Fitting a nanobody to a STAS/SEC14 domain-containing protein

An exposed hydrophobic patch ringed by polar and charged side chains poses a double problem: a binder must cover the greasy center closely while leaving the groups around it with partners or with water. Such a site, built from helices and loops, lies on the STAS/SEC14 domain-containing protein of Pontibacter korlensis. All structures here are computed, and every effect on binding is a prediction drawn from them, not a measurement.

Target sequence: MLPSETTLSYHLDLARRTIFSGWRSQTESEAYRGGMLQVADLISKNHIEYWLYNASKFTAPDLSDQAWTLEVLGPLLAETELKKIAVLVPEDVFLQAVAEGVRSKAENIFYGKIIMENFLDQQSAEDWLLSGS

Starting nanobody, numbered sequentially along the chain: QVQLQESGGGLVQAGGSLRLSCTYSGQTSGIIYLGWFRQAPGKERETVATIEVAGGTPQYADAVKGRFTISRDNAKDTVYLEMNSLKPEDTAVYYCASLTRVDRGSSTINWGQGTQVTVSS

Structure prediction before any mutation:
């Protein structure tokens, strides 16, 4: 049993080319990176265009994991068919500010190929994510 | 645990300037982010500016870009907010906060007590 498999939860809706993912519990660095690579692989192999990422119960990853996400995961995602990422963020205003900083930096990696938006509630995220599908 | 203490608030005329200071102490080695937040009466607390301890580009709310500057003096364990071209809508209690890594990869947020800034028209 891999550590990332015990903490990552996901659901594929292939008819809508959508993946829903989140974390069962707070995740250490290795499990975080492993889980994110698993999601990227699922996105590529299943021709996923829409990703709803539930980070609402996740405390901010440390700075090295944030850098890894932008510098390693970001370019991997840019090579897929992914079009939109909706992120459910925590209600805490500081964690929302951290998430917005990551979203802003991701713009430099995606160059409009993938659009990323942050949301406080699931219904708004789903409505936005699937409105152009 | 991190303790934070703001100072420098007060009454200022529109168009004026003010510098807020926040000293942090306690178990500060795990701090990842420092930030300034504000809360006007009847409104929710909102982000003003954040800074990464490891030296990233500061982030600012749109309403304060070009007018406010966040900076840090590591030798004094102090984070600052320079506020220029102040407007009545900047009136709020300003809070300093830290985002700190704790055991097992989790983080916690510590808040200061707040300092009142009042901008008169």
């Amino acid at each position: 049993m891999l550590p990332s498999e015990t903490t990552l939860s996901y659901h594929l809706d292939l008819a809508r080319r959508t993946i829903f993912s989140g974390w069962r519990s707070q995740t250490e660095s290795e499990a975080y990176r492993g889980g994110m690579l698993q999601v990227a692989d699922l996105i590529s192999k299943n021709h996923i265009e829409y990703w709803l990422y539930n980070a609402s119960k996740f405390t901010a990853p440390d700075l090295s994991d944030q850098a890894w996400t932008l510098e390693v995961l970001g370019p991997l995602l840019a090579e897929t068919e992914l079009k939109k990422i909706a992120v459910l963020v925590p209600e805490d205003v500081f964690l929302q500010a951290v998430a917005e900083g990551v979203r802003s930096k991701a713009e430099n990696i995606f160059y409009g190929k993938i659009i990323m938006e942050n949301f406080l509630d699931q219904q708004s995220a789903e409505d936005w994510l699937l409105s152009g599908s | 645990q991190v303790q934070l203490q703001e100072s420098g608030g007060g009454l200022v005329q529109a168009g004026g300037s003010l510098r807020l200071s926040c000293t942090y102490s306690g178990q500060t080695s795990g701090i990842i982010y420092l930030g300034w937040f504000r809360q006007a009466p009847g409104k929710e607390r909102e982000t003003v500016a954040t800074i990464e301890v490891a030296g990233g580009t500061p982030q600012y709310a749109d309403a304060v870009k070009g007018r406010f500057t966040i900076s840090r003096d590591n030798a004094k364990d102090t984070v600052y907010l320079e506020m220029n071209s102040l407007k009545p809508e900047d009136t709020a209690v300003y809070y300093c906060a830290s985002l700190t890594r704790v055991d097992r990869g989790s983080s916690t947020i510590n808040w200061g007590q707040g300092t009142q800034v009042t901008v008169s028209s």

At the outset, binder Y33, F37, T50, A97, L99 and I109 surround target F94. Binder E52 forms a salt bridge with target K105, and binder R101 another with target D62. Each round makes swaps in the template, the best design so far, and is judged against it.

Round 1 combines L34Y, T50G, L99N and S106P, and predicted binding is far weaker. The variant cannot be placed reliably on the target. Binder T50 and L99 both cover target F94 in the template, so losing their nonpolar surface is a plausible cause, though no swap is tested alone.

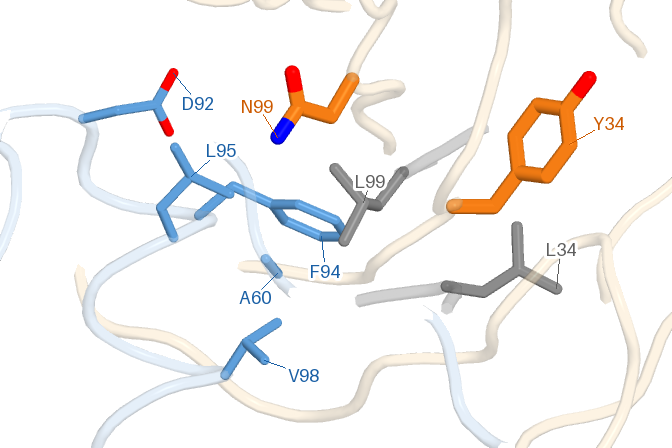
L99N and L34Y near target D92, F94 and L95, with old side chains gray, new ones orange and target residues blue. These views use one predicted model apiece and draw its polar contacts as dashes; only those that persist from model to model count as bonds in the text.

Round 2 pairs Y33D with T50G and scores far below the template. No dependable pose emerges. Binder Y33, in CDR1, lies against target L63, F94 and V98 and hydrogen-bonds to Q66. Aspartate would bring a charge into that greasy setting, but T50G may share the blame.

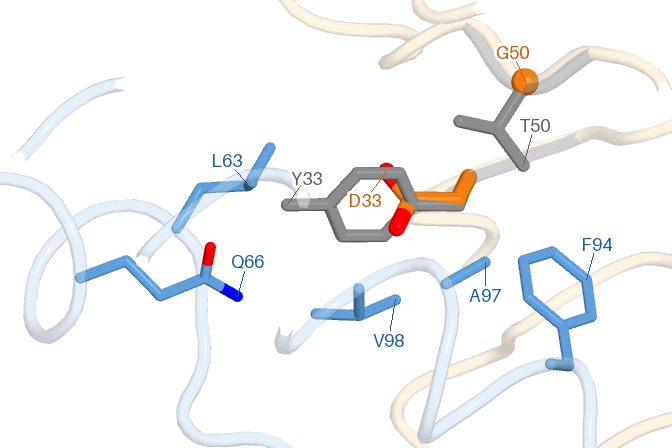
Y33D and T50G, laid onto the earlier pose, near target L63, Q66 and F94.

In round 3, Q59L is predicted to improve binding. The CDR2 glutamine rests on target G101, whereas leucine meets A97 and E100 of the same helix. A nonpolar side chain probably suits the alanine methyl and the glutamate's carbon stem. This variant becomes the template.

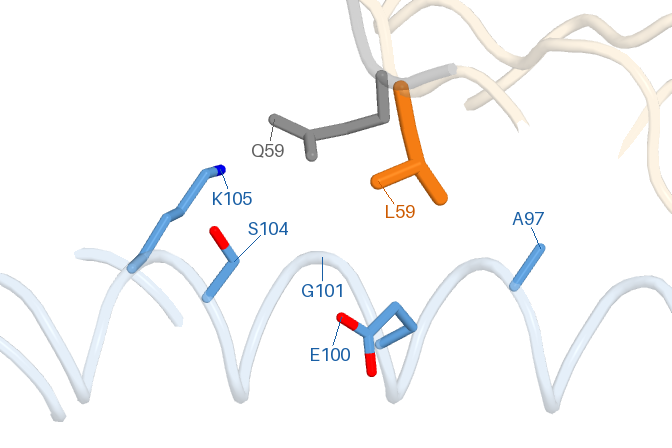
Q59L beside target A97, E100 and G101.

Round 4 brings L99K and I109H, and predicted affinity is lower. In CDR3, the lysine gains a salt bridge and the histidine a hydrogen bond with target D92, but both give up target L95. The pose shifts, and binder I32 and Y33 lose target L63, with Y33 also losing Q66. The new polar bonds apparently do not repay the lost packing.

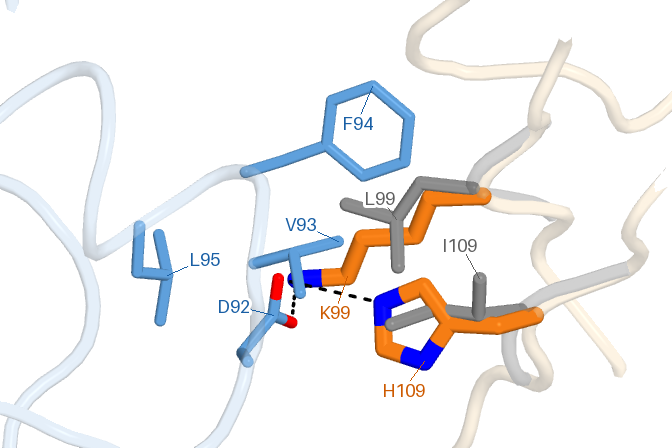
L99K and I109H near target D92, F94 and L95, with the old binder laid onto the new pose.

With Y33V, S98P, G105H and S107L, the round 5 variant is expected to be a much weaker binder. Its placement is uncertain. The swaps remove the ring at binder position 33, put proline at the base of CDR3 and replace a glycine whose backbone hydrogen-bonds to target Q26. Their effects cannot be separated.

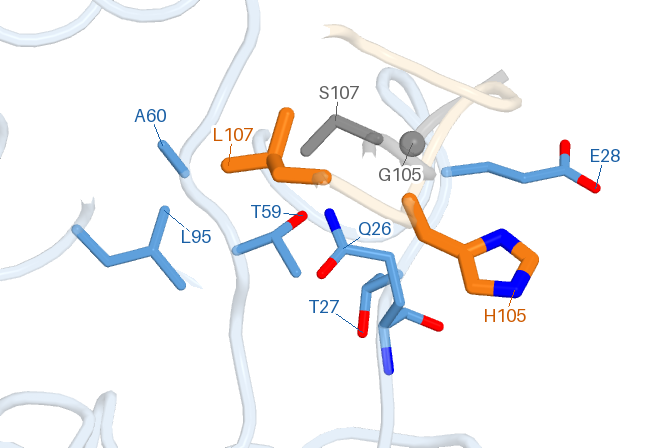
G105H and S107L, laid onto the earlier pose, near target Q26, T59 and A60.

Round 6 tries L34P alone, which is predicted to impair binding severely. Binder L34 only grazes target F94, yet the variant has no reliable pose. Proline lacks a backbone NH and may disturb the strand that positions Y33.

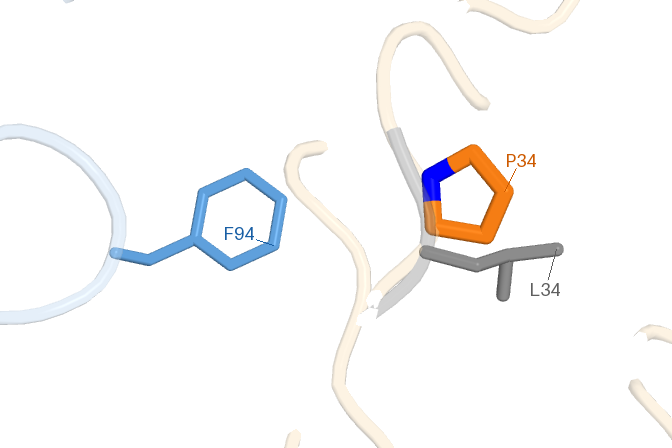
L34P near target F94.

For T57F and S106E in round 7, predicted binding is stronger. Binder T57 has no lasting contact, while phenylalanine lies against target K105, whose long side chain can suit an aromatic face. The CDR3 glutamate settles against target Q26, which serine only brushes. Either swap could be responsible, and both join the template, although binder L99 and I109 lose target L95.

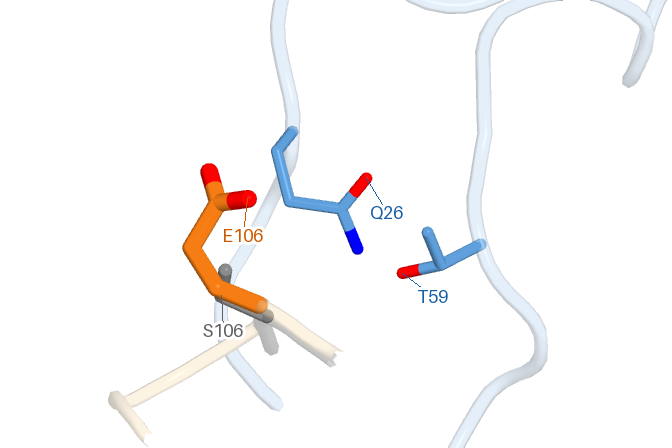
S106E beside target Q26 and T59.

Round 8, L99I, scores above the template. Isoleucine keeps target F94 and adds P61, which binder I32 and Y33 now also reach, while binder S107 meets target A60. Binder I32 lets go of target L63, and binder R104 loses its salt bridge to target E28. Branching nearer the backbone seems to let the binder nestle against the proline-bearing loop. The swap is kept.

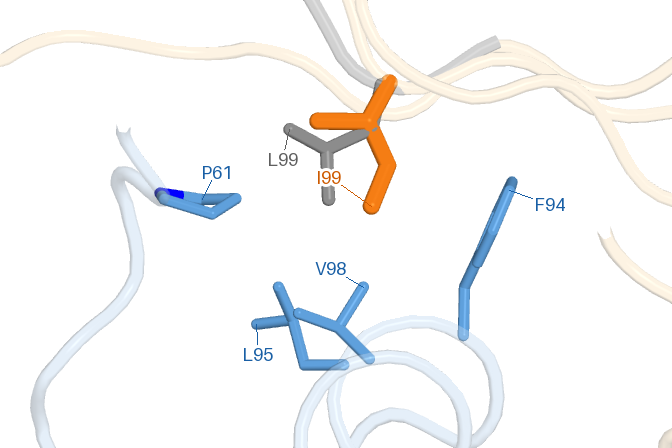
L99I among target P61, F94, L95 and V98.

Predicted affinity is far lower after A97T in round 9. Binder residue 97 touches target F94 either way. Elsewhere, binder T47 loses the target's own A97, and binder R104 regains target E28. These small changes hardly explain so large a drop, though threonine may crowd a tight spot.

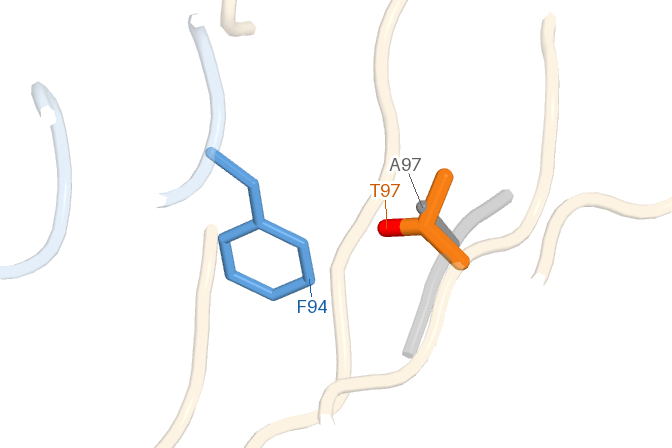
Binder A97T beside target F94.

Round 10 makes Y33N, and the result is expected to be a far weaker binder. Asparagine holds target F94 but loses P61, L63, V98 and the bond to Q66. Binder E52, I99 and S107 shed contacts too, although I32 recovers target L63. This isolated swap suggests that a short polar side chain cannot fill the space the ring spans.

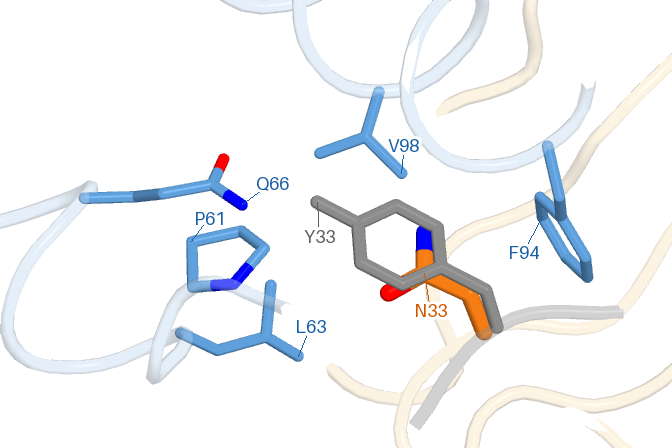
Y33N among target P61, L63, Q66, F94 and V98.

I99W, in round 11, is predicted to impair binding greatly. No trustworthy complex is found. Isoleucine fits against target P61 and F94, and tryptophan is probably too bulky for that space, despite being hydrophobic.

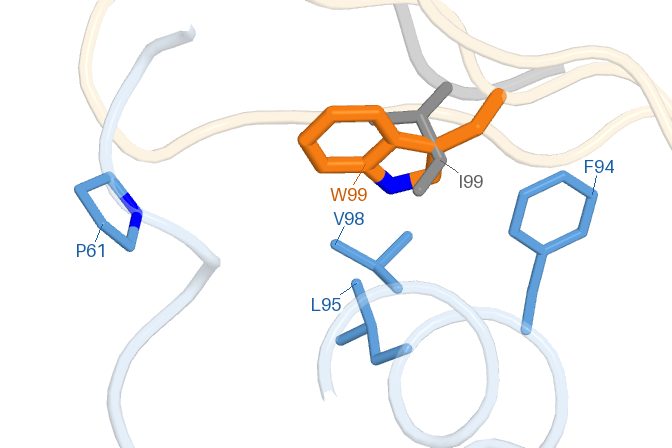
I99W near target P61, F94 and L95.

Round 12 tests L34M, and predicted affinity is essentially unchanged. Methionine, like leucine, only skims target F94. Unlike proline, it presumably preserves the local backbone. The template keeps leucine.

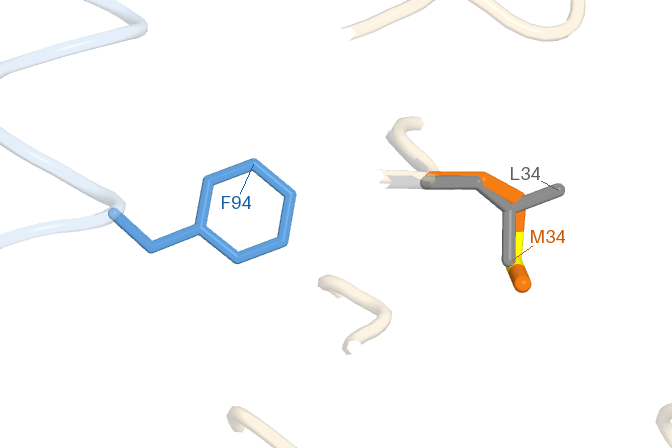
L34M near target F94.

In round 13, S98I scores below the template. Neither side chain makes much contact with target F94. Binder I32 and Y33 lose target P61 and binder L59 loses target G101, while I32 regains target L63 and binder S107 hydrogen-bonds to the backbone of target A60. The added bulk seems to act indirectly, by nudging its neighbors.

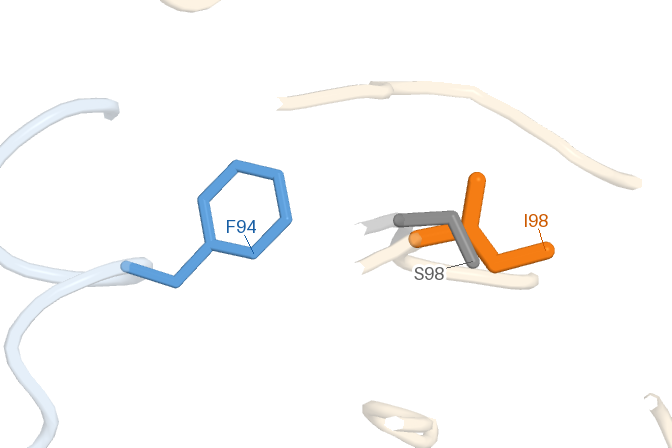
S98I near target F94.

Round 14 introduces Y33F, P58T, G105K and T108E, and predicted binding is stronger. Phenylalanine retains target P61, L63, F94 and V98 without the hydrogen bond to Q66, so the hydroxyl appears dispensable here. Binder K105 reaches target T27 and E28, where its positive charge may suit the glutamate, and binder R104 returns to E28. Binder positions 58 and 108 make no persistent contact before or after. No single swap can be credited, and all four enter the template.

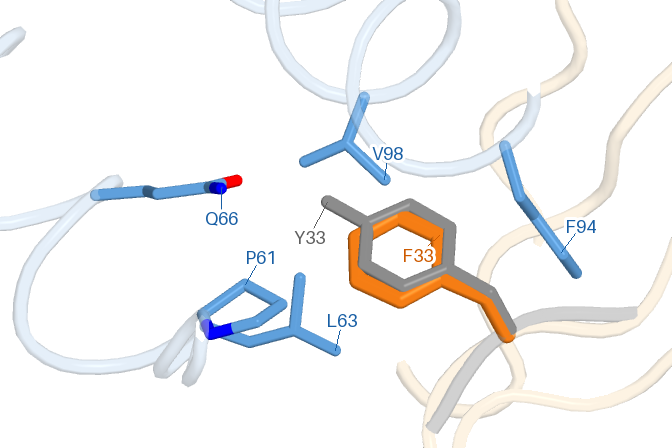
Y33F among target P61, L63, Q66, F94 and V98.

G35P and F57P together give far lower predicted affinity in round 15. The nanobody adopts a different pose. Binder residue 35 goes from grazing target F94 to resting on V93, and residue 57 leaves target K105 for faint contact with L120, D121 and S124. The prolines may distort the backbone, and the ring at 57 is lost as well.

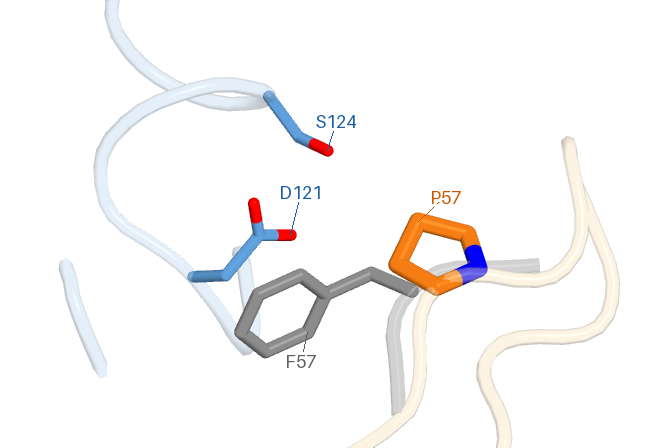
F57P near target D121 and S124, with the old binder laid onto the new pose.

Round 16 combines G35T with S98W and scores far below the template. The variant has no convincing placement. Both original residues are small and sit at the margin of target F94, so crowding is a reasonable inference, consistent with S98I.

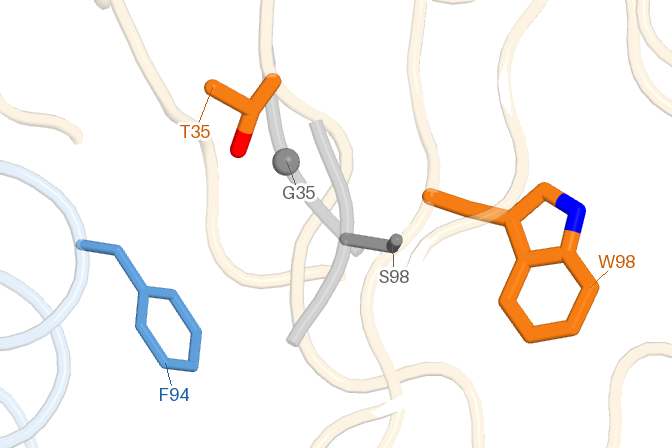
G35T and S98W near target F94.

The best design overall is the round 14 template, carrying Y33F, T57F, P58T, Q59L, L99I, G105K, S106E and T108E. Its interface is modeled with confidence, and its predicted binding is far stronger than that of the starting nanobody.

Final sequence: QVQLQESGGGLVQAGGSLRLSCTYSGQTSGIIFLGWFRQAPGKERETVATIEVAGGFTLYADAVKGRFTISRDNAKDTVYLEMNSLKPEDTAVYYCASITRVDRKESEINWGQGTQVTVSS

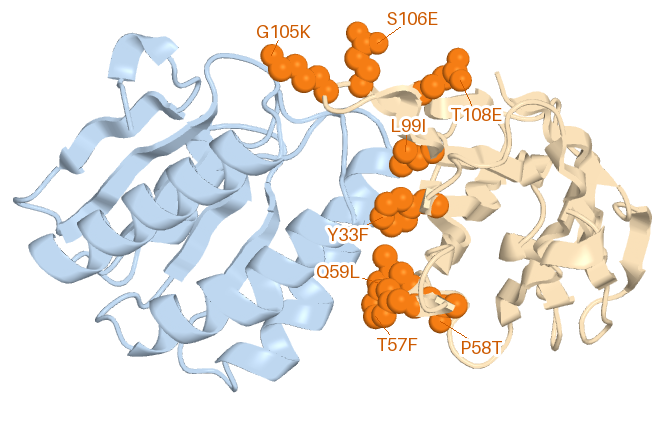
The final complex, with the target pale blue, the binder pale orange and side chains that differ from the start as orange spheres.

The predictions favor a close nonpolar fit around target F94 and its neighbors P61, L63, V93 and V98. That means an aromatic ring at binder position 33, a medium aliphatic residue at 99, preferably isoleucine, and alanine at 97, with F37, T50, I109 and W111 completing the cover. Along the target helix, they favor leucine at binder 59, and the best design has phenylalanine at 57. At the rim, that design matches charges: binder E52 faces target K105, binder R101 faces target D62, and binder R104 and K105 face target E28.

The predictions disfavor a short polar residue at binder position 33, tryptophan at 99, added bulk at 97 or 98, and proline at 34. On the weaker evidence of combined swaps, they also argue against glycine at 50, replacing glycine at 35, and trading hydrophobic packing at 99 and 109 for polar bonds to target D92.